# Substitutions in a minibinder directed at flap endonuclease Xni

The starting design was a 66-residue minibinder that rested a helix and the neighbouring β-strands against the 5'-3' exonuclease domain of flap endonuclease Xni from *Shewanella baltica*. Structures and binding outcomes alike were computed, and none was measured.

Target sequence: ERSQFLDLMALAGDSGNKIPGIAGIGPKSAAELLKTFRSLPTLFSSLSNLGAKQAKKLAEGKEMARLSYKLAQLQTDLPLNINLKDFRVIDSL

Starting binder sequence: SLPEYVVPPRREGRRWVLYRREPGRRPIAIAIPPRGDAPESRAQVRLVAELFTELAQEEARRRAAQ

Co-folded model of the target and the binder:
């Protein structure tokens, strides 16, 4: 369940914590994909089983999903107090 | 080349500061509010900076490919 939670965040993202996910993949679609494929490795190895449009989104977004997974993992393993919305330019170098 | 967050992060008062550089753009410094006690914060902020670098680079690559 924790690993599926991270998989869900990787696909759908979490706008409140600036985890981008894959563009065009919302929480409902991500949940349905994980219900069918169980894991991200299986999902990404099985793109030919999906409609062309969704397969394209997933293929193009694979690296964003990988990075989103790592962000979500950091957040669950470490108590990060980081919100990209709160980043402020404070200096020019 | 691609954007990066400069490491190691700096401690400035009660916040961490990350410096982001991107060729062709003015460098910026980005404040990160603290979370909890300090001793492990540097390592955590460093991991975040490395991941933010990868994310910024992927966003830049995707933009260039469009």
């Amino acid at each position: 369940e924790r690993s599926q939670f991270l998989d869900l965040m990787a696909l759908a993202g979490d706008s409140g914590n600036k985890i981008p996910g894959i563009a065009g993949i919302g929480p409902k679609s991500a949940a349905e994909l994980l219900k069918t494929f169980r894991s991200l490795p299986t999902l990404f190895s099985s793109l030919s089983n999906l409609g062309a449009k969704q397969a394209k989104k997933l293929a193009e977004g694979k690296e964003m999903a990988r990075l989103s997974y790592k962000l979500a993992q950091l957040q669950t393993d470490l108590p990060l107090n980081i919100n990209l919305k709160d980043f402020r330019v404070i200096d020019s170098l | 080349s691609l954007p990066e967050y400069v490491v190691p992060p700096r401690r400035e008062g009660r916040r961490w500061v990350l410096y982001r550089r991107e060729p062709g753009r003015r460098p910026i410094a980005i404040a990160i509010p603290p979370r909890g006690d300090a001793p492990e914060s540097r390592a955590q902020v460093r991991l975040v900076a490395e991941l933010f670098t990868e994310l910024a680079q992927e966003e830049a690559r995707r933009r260039a490919a469009q």

Binder helix residues L47, L51 and L55 lay along a largely hydrophobic stretch formed by target M64, L67, K70, L71 and L74. The binder's third strand ran beside the target's C-terminal segment, with a backbone hydrogen bond between binder A29 and target I90. Each mutant was made from, and compared with, the best design so far, called the parent sequence.

## 1. Q44→S

Binder Q44, in the helix, lay against target L78. Its substitution by serine was predicted to be harmful, and the complex could not be modelled reliably. Serine was probably too short to preserve the contact.

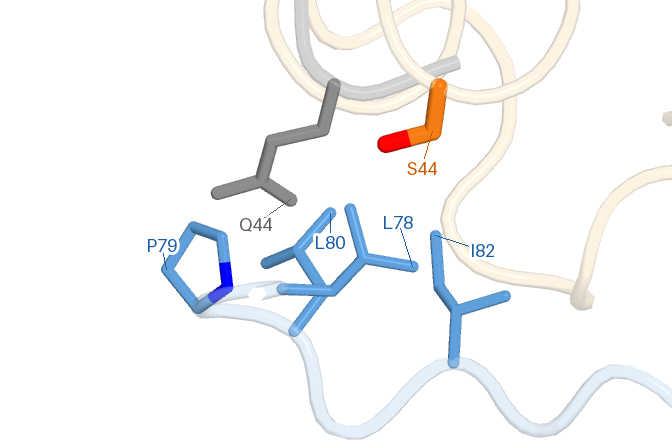
Q44→S near target L78, P79, L80 and I82, with the old side chain gray, the new one orange and target residues blue. The close-ups each come from a single predicted structure, whose polar contacts are dashed; the discussion ignores those that don't recur across predictions.

## 2. P33→S

Binder P33, in the loop after the third strand, only grazed target N81. With serine there, predicted binding was stronger, and this mutant became the parent sequence.

The binder settled into a different position, with S33 against target F87. Binder I30 and I32 formed backbone hydrogen bonds with target I90 and R88, respectively, and binder R20 bonded to the backbone of target S92. Binder Y19 lost target L93, and binder I30 lost F87. Removing proline's ring may have freed the strand to pair more extensively with the target.

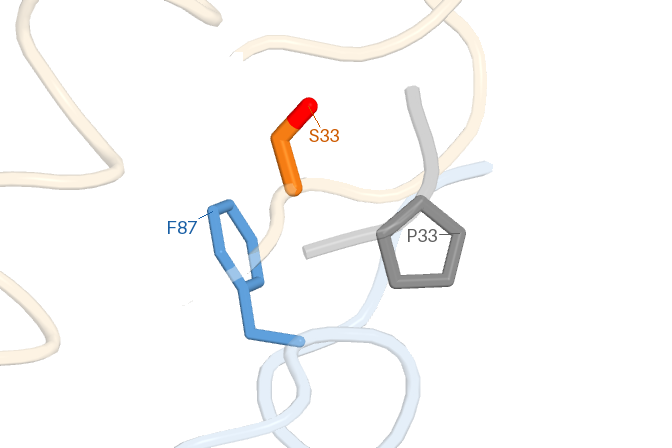
P33→S beside target F87, with the old binder laid onto the new pose.

## 3. I32→E, S41→M and E59→R

Binder I32 paired with the backbone of target R88 and touched I90. In the binder helix, S41 brushed target I82 and E59 lay against target M64. Predicted affinity was higher, and all three substitutions were carried forward.

E32 kept the old contacts and added a salt bridge to target R88. M41 reached the hydrophobic cluster of target P79, I82 and F87, whereas R59 only skimmed target P20 and M64. Binder I30 also gained a backbone hydrogen bond with target D91. Charge pairing and added burial were both plausible contributors, but were not separated.

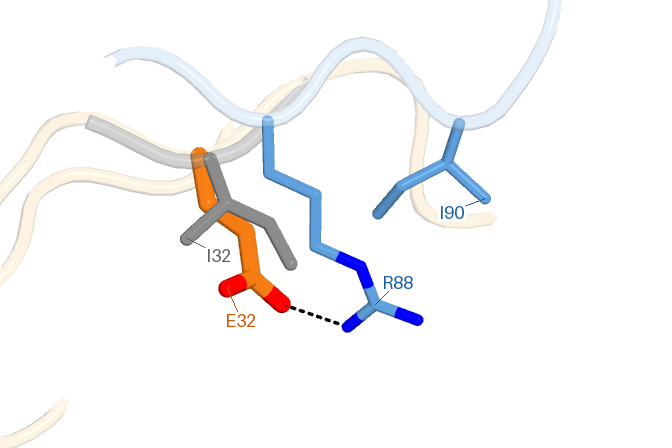
I32→E with target R88 and I90.

## 4. A31→V

Binder A31, on the third strand, lightly touched target R88, V89 and I90. Valine gave weaker predicted binding.

V31 contacted target V89, and binder I28 gained a backbone bond to target S92. However, target D91 lost its salt bridge with binder R20 and its backbone bond with binder I30. The larger side chain may have disturbed the strand pairing.

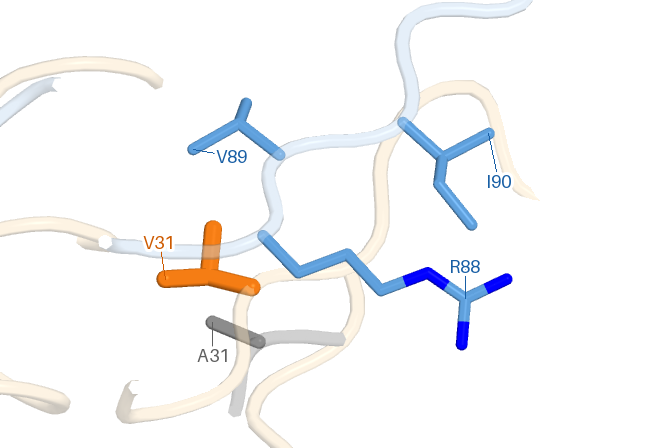
A31→V with target R88, V89 and I90.

## 5. A38→H

Binder A38, in the loop before the helix, had no consistent partner on the target. Histidine was predicted to be helpful and entered the parent sequence.

H38 lay against target P79 and I82, and binder E40 also reached P79. The ring probably covered nonpolar surface beyond alanine's reach.

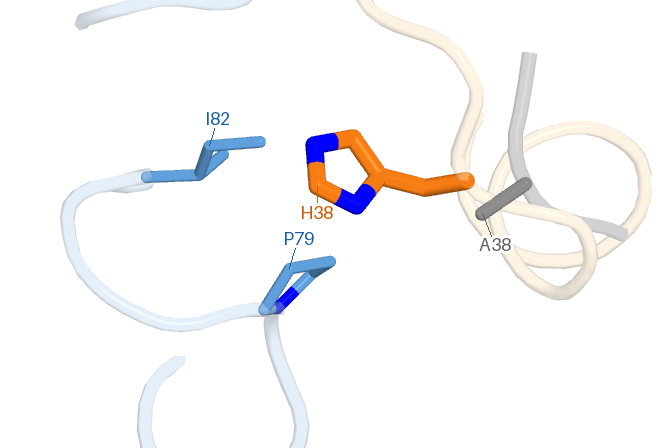
A38→H with target P79 and I82.

## 6. R20→Y, E32→D and L55→F

Binder R20 formed a salt bridge with target D91 and a hydrogen bond to the S92 backbone. Binder E32 paired with target R88, and binder L55 touched target P20, M64 and L67. Predicted affinity was much lower.

No dependable structure emerged. A lost positive charge, a shortened acid or a bulkier helix residue could each have contributed.

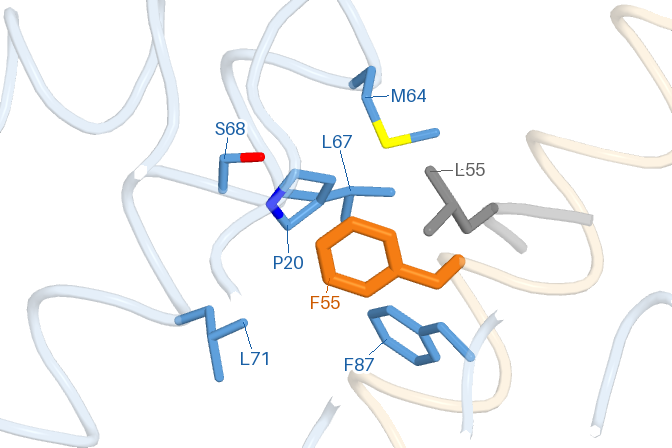
L55→F among target P20, M64, L67, S68, L71 and F87.

## 7. A31→V

This substitution was revisited in the parent sequence containing H38, where binder A31 still grazed target R88, V89 and I90. Predicted binding was far weaker.

Valine again met target V89, while binder R20 lost its bonds to target D91 and S92, and binder V6 left target L93. Both valine mutants suggested that extra bulk here unsettled the target's C-terminal segment.

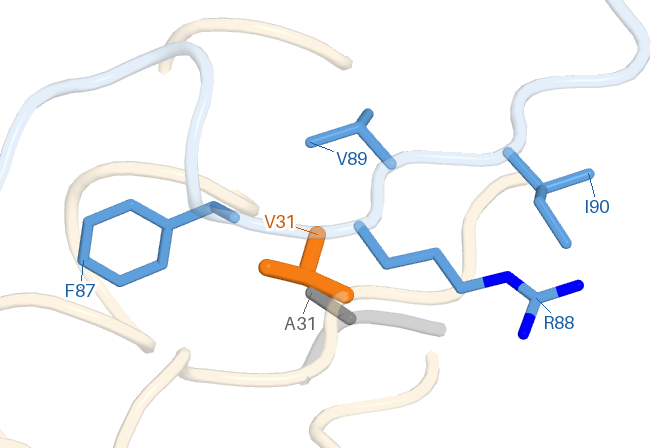
A31→V with target F87, R88, V89 and I90.

## 8. R20→Q, A31→E and L55→V

Binder R20 held target D91 and S92, binder A31 skimmed target residues 88–90, and binder L55 touched target P20, M64 and L67. The combination was predicted to be very harmful.

The binder moved, and Q20 found no lasting partner. E31 formed a salt bridge with target R88 and V55 kept leucine's neighbours, but binder I30 lost its backbone bonds to target I90 and D91. The new charge pair apparently did not offset the lost pairing, though no single substitution could be blamed.

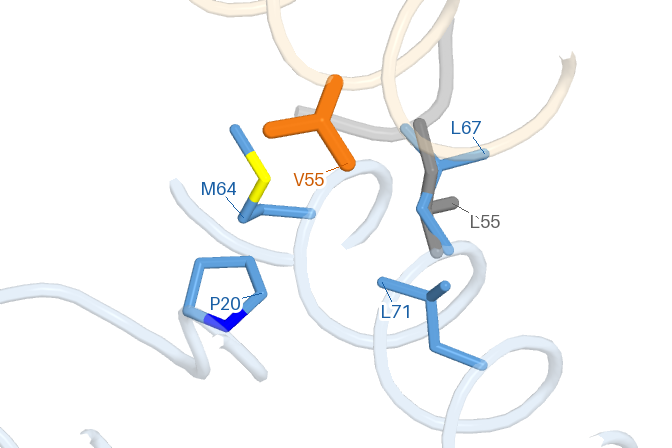
L55→V with target P20, M64, L67 and L71, the old binder laid onto the new pose.

## 9. E22→L

Binder E22 sat in a loop without persistent target contacts. Leucine was predicted to be harmless but no improvement, and it was not kept.

L22 also stayed clear of the target. The salt bridge between binder R20 and target D91 disappeared, suggesting that this bridge alone was not decisive.

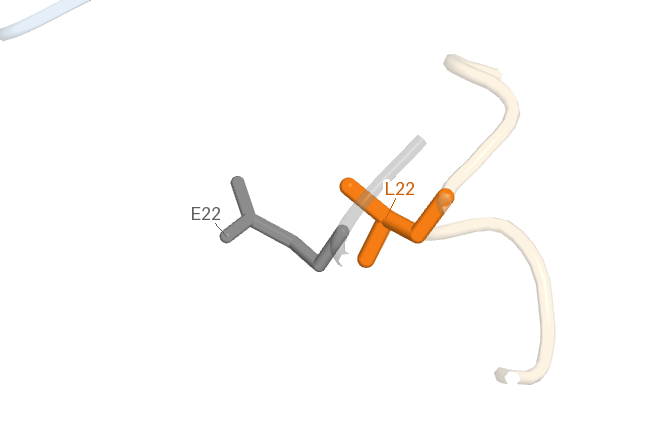
E22→L, with no target residue close enough to be drawn.

## 10. V48→L

Binder V48, in the helix, nestled against target L74 and F87. With leucine, predicted affinity was much lower.

L48 additionally reached target L84, and binder I28 met target D91. Elsewhere, binder V6, R20 and H38 lost interactions with target L93, D91 and P79, respectively. A larger residue in a closely fitted site may have loosened the edges of the interface.

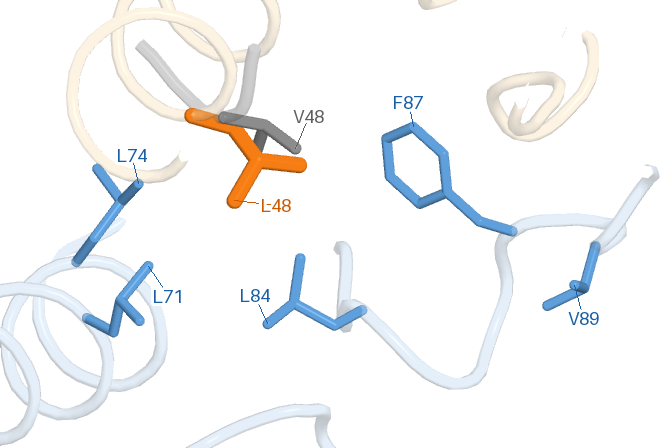
V48→L among target L71, L74, L84, F87 and V89.

## 11. L18→Q, Q44→E and F52→K

Binder L18, on the second strand, brushed target L93. Binder Q44 touched target L74 and L78 and hydrogen-bonded to the D77 backbone, while binder F52 lay against target K18, L71 and V89. Predicted binding was much weaker.

The binder's placement became uncertain. Glutamate lacks glutamine's hydrogen-bond donor, and lysine would bring charge to a mostly nonpolar site near target K18. Either might have mattered.

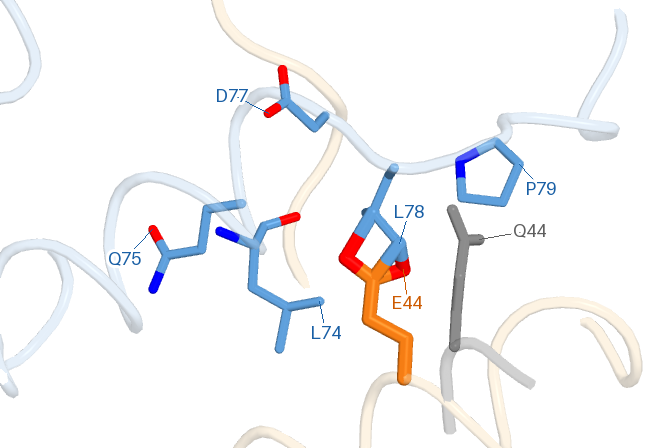
Q44→E near target L74, Q75, D77, L78 and P79.

## 12. L51→Y

Binder L51, in the middle of the helix, rested on target K70 and L71. Tyrosine was predicted to be very harmful and left the binding mode unresolved. Its rigid, hydroxyl-bearing ring probably did not fit between the helices.

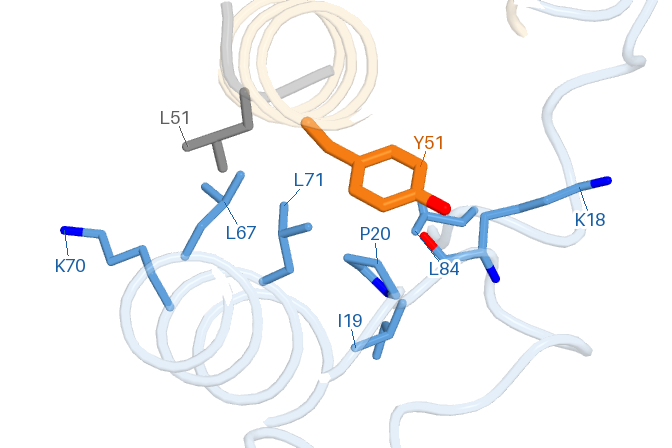
L51→Y among target K18, I19, P20, L67, K70, L71 and L84.

## 13. V6→H

Binder V6, in the N-terminal loop, touched target L93. Histidine lowered predicted affinity.

H6 made no stable contact. Binder I30 lost target L93 and its backbone bond to D91, and the binder R20 salt bridge also vanished. Valine may have helped hold the target's terminal leucine in place.

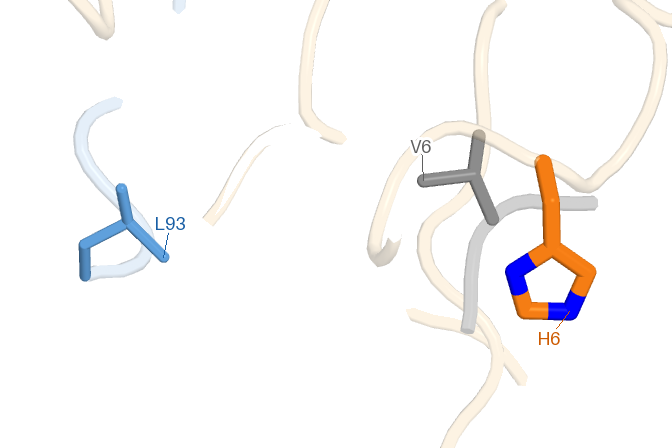
V6→H near target L93.

## 14. V48→S

Serine replaced binder V48, which adjoined target L74 and F87. Predicted binding was far weaker, and no trustworthy arrangement was obtained. Serine probably left the hydrophobic site underfilled. Together with mutant 10, this suggested a need for both valine's size and its nonpolar character.

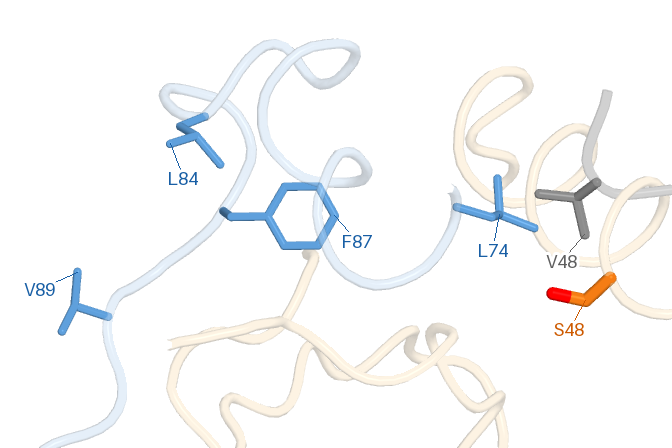
V48→S among target L74, L84, F87 and V89.

## 15. M41→F

Binder M41 contacted target P79, I82 and F87. Phenylalanine gave much lower predicted affinity, with no well-defined complex. Flexible methionine may have adapted to this cluster in a way that a rigid ring could not.

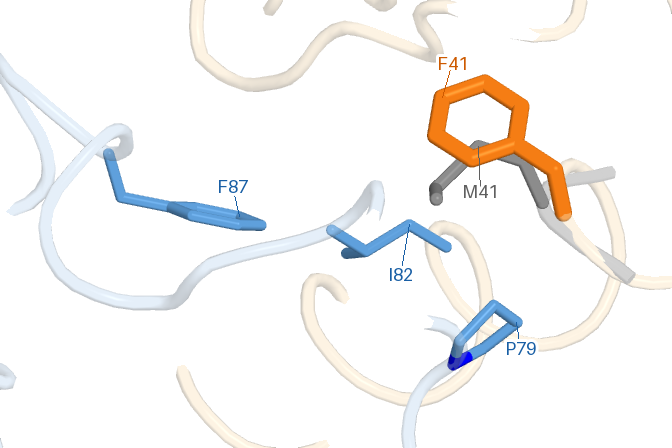
M41→F with target P79, I82 and F87.

## 16. P34→S

Binder P34, in the loop after the third strand, lay against target I82, D86 and F87. This substitution was predicted to be very harmful, and the binder could not be placed with confidence. Unlike the former P33, this proline was well seated on the target and probably supplied both nonpolar surface and loop rigidity.

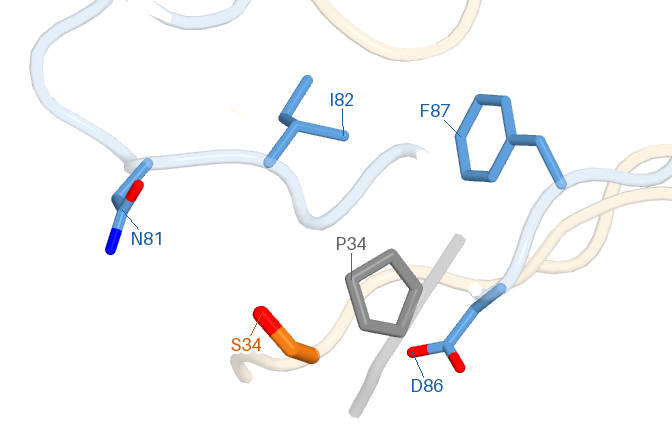
P34→S near target N81, I82, D86 and F87.

## 17. R20→L

Binder R20, on the second strand, bonded to target D91 and the S92 backbone. With leucine, predicted binding was much weaker and the modelled complex unreliable. Leucine's side chain can make neither bond. In light of mutant 9, the damage probably went beyond losing the salt bridge.

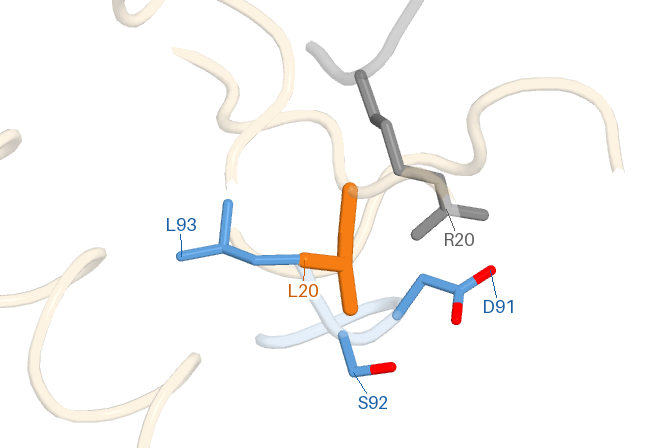
R20→L near target D91, S92 and L93, with the mutant laid onto the earlier design's pose.

## 18. M41→T, F52→L and E58→R

Binder M41 touched target P79, I82 and F87, and binder F52 touched target K18, L71 and V89. Binder E58 lay against target M64 and the like-charged E63. Predicted affinity fell sharply.

No credible binding mode remained. Shrinking two hydrophobic side chains may have outweighed any relief of charge repulsion, but the effects were not isolated.

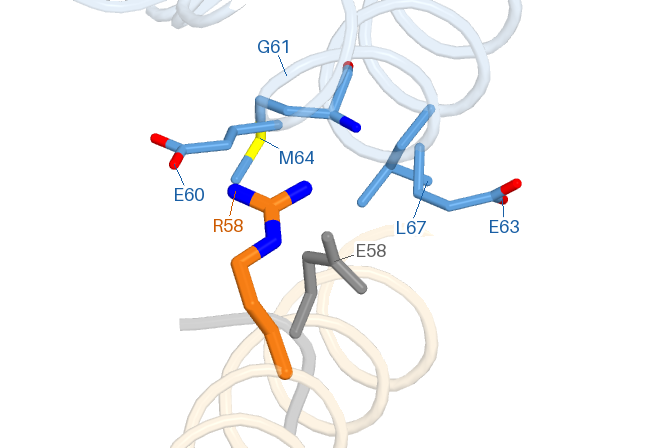
E58→R near target E60, G61, E63, M64 and L67.

## 19. R20→M, E40→D and A49→W

Binder R20 engaged target D91 and S92. In the binder helix, E40 touched target P79 and A49 grazed target L93. Together, these substitutions were predicted to be very harmful.

M20 and D40 only brushed target L93 and N81, respectively, and W49 had no regular partner. Despite new contacts elsewhere, binder I30 lost its backbone bond to target D91 and binder E32 its salt bridge to target R88. Removing arginine may have contributed, as in mutant 17.

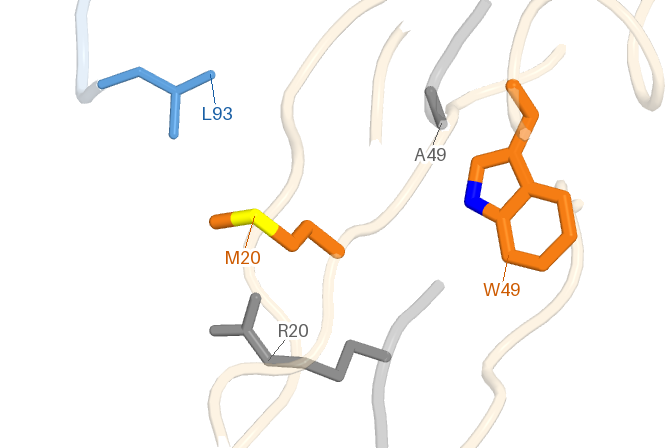
R20→M and A49→W near target L93, with the old binder laid onto the new pose.

## The final design

The best design overall was mutant 5, carrying I32→E, P33→S, A38→H, S41→M and E59→R. Its predicted binding was far stronger than that of the starting design, and its interface was modelled with confidence.

Final binder sequence: SLPEYVVPPRREGRRWVLYRREPGRRPIAIAESPRGDHPEMRAQVRLVAELFTELAQERARRRAAQ

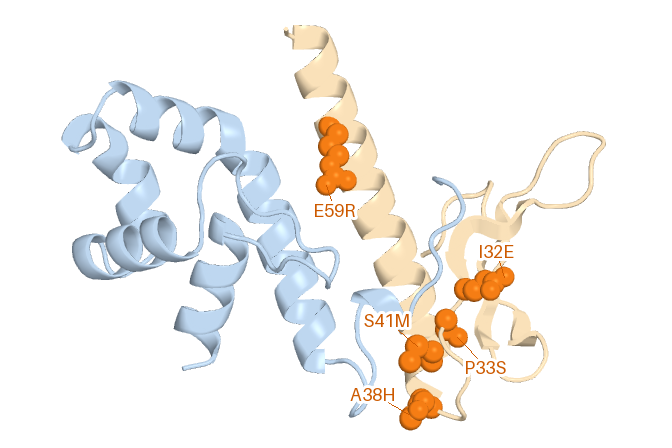
The final complex, with the target pale blue, the binder pale orange and side chains that differ from the start shown as orange spheres.

## What the predictions favored

Along the target's C-terminal segment, R88 to L93, the predictions favored backbone pairing through binder positions 30 and 32, with a small alanine between them and serine rather than proline at 33. Arginine at binder 20 suited target D91 and S92, and valine at binder 6 suited target L93. Glutamate at binder 32 complemented target R88, although it was never tested alone.

Around target L78, P79, I82 and F87, they favored proline at binder 34, histidine at 38, flexible methionine at 41 and glutamine at 44. Against target K70, L71, L74 and F87, they favored closely fitted aliphatic residues, valine at binder 48 and leucine at 51. Binder F52 and L55 extended this hydrophobic face but were changed only in combinations.

The changes to avoid were added bulk at binder 31, 48 or 51, an aromatic ring at 41, serine at 34, 44 or 48, and removal of arginine at 20. A new local contact was of little predicted value when established contacts elsewhere were lost.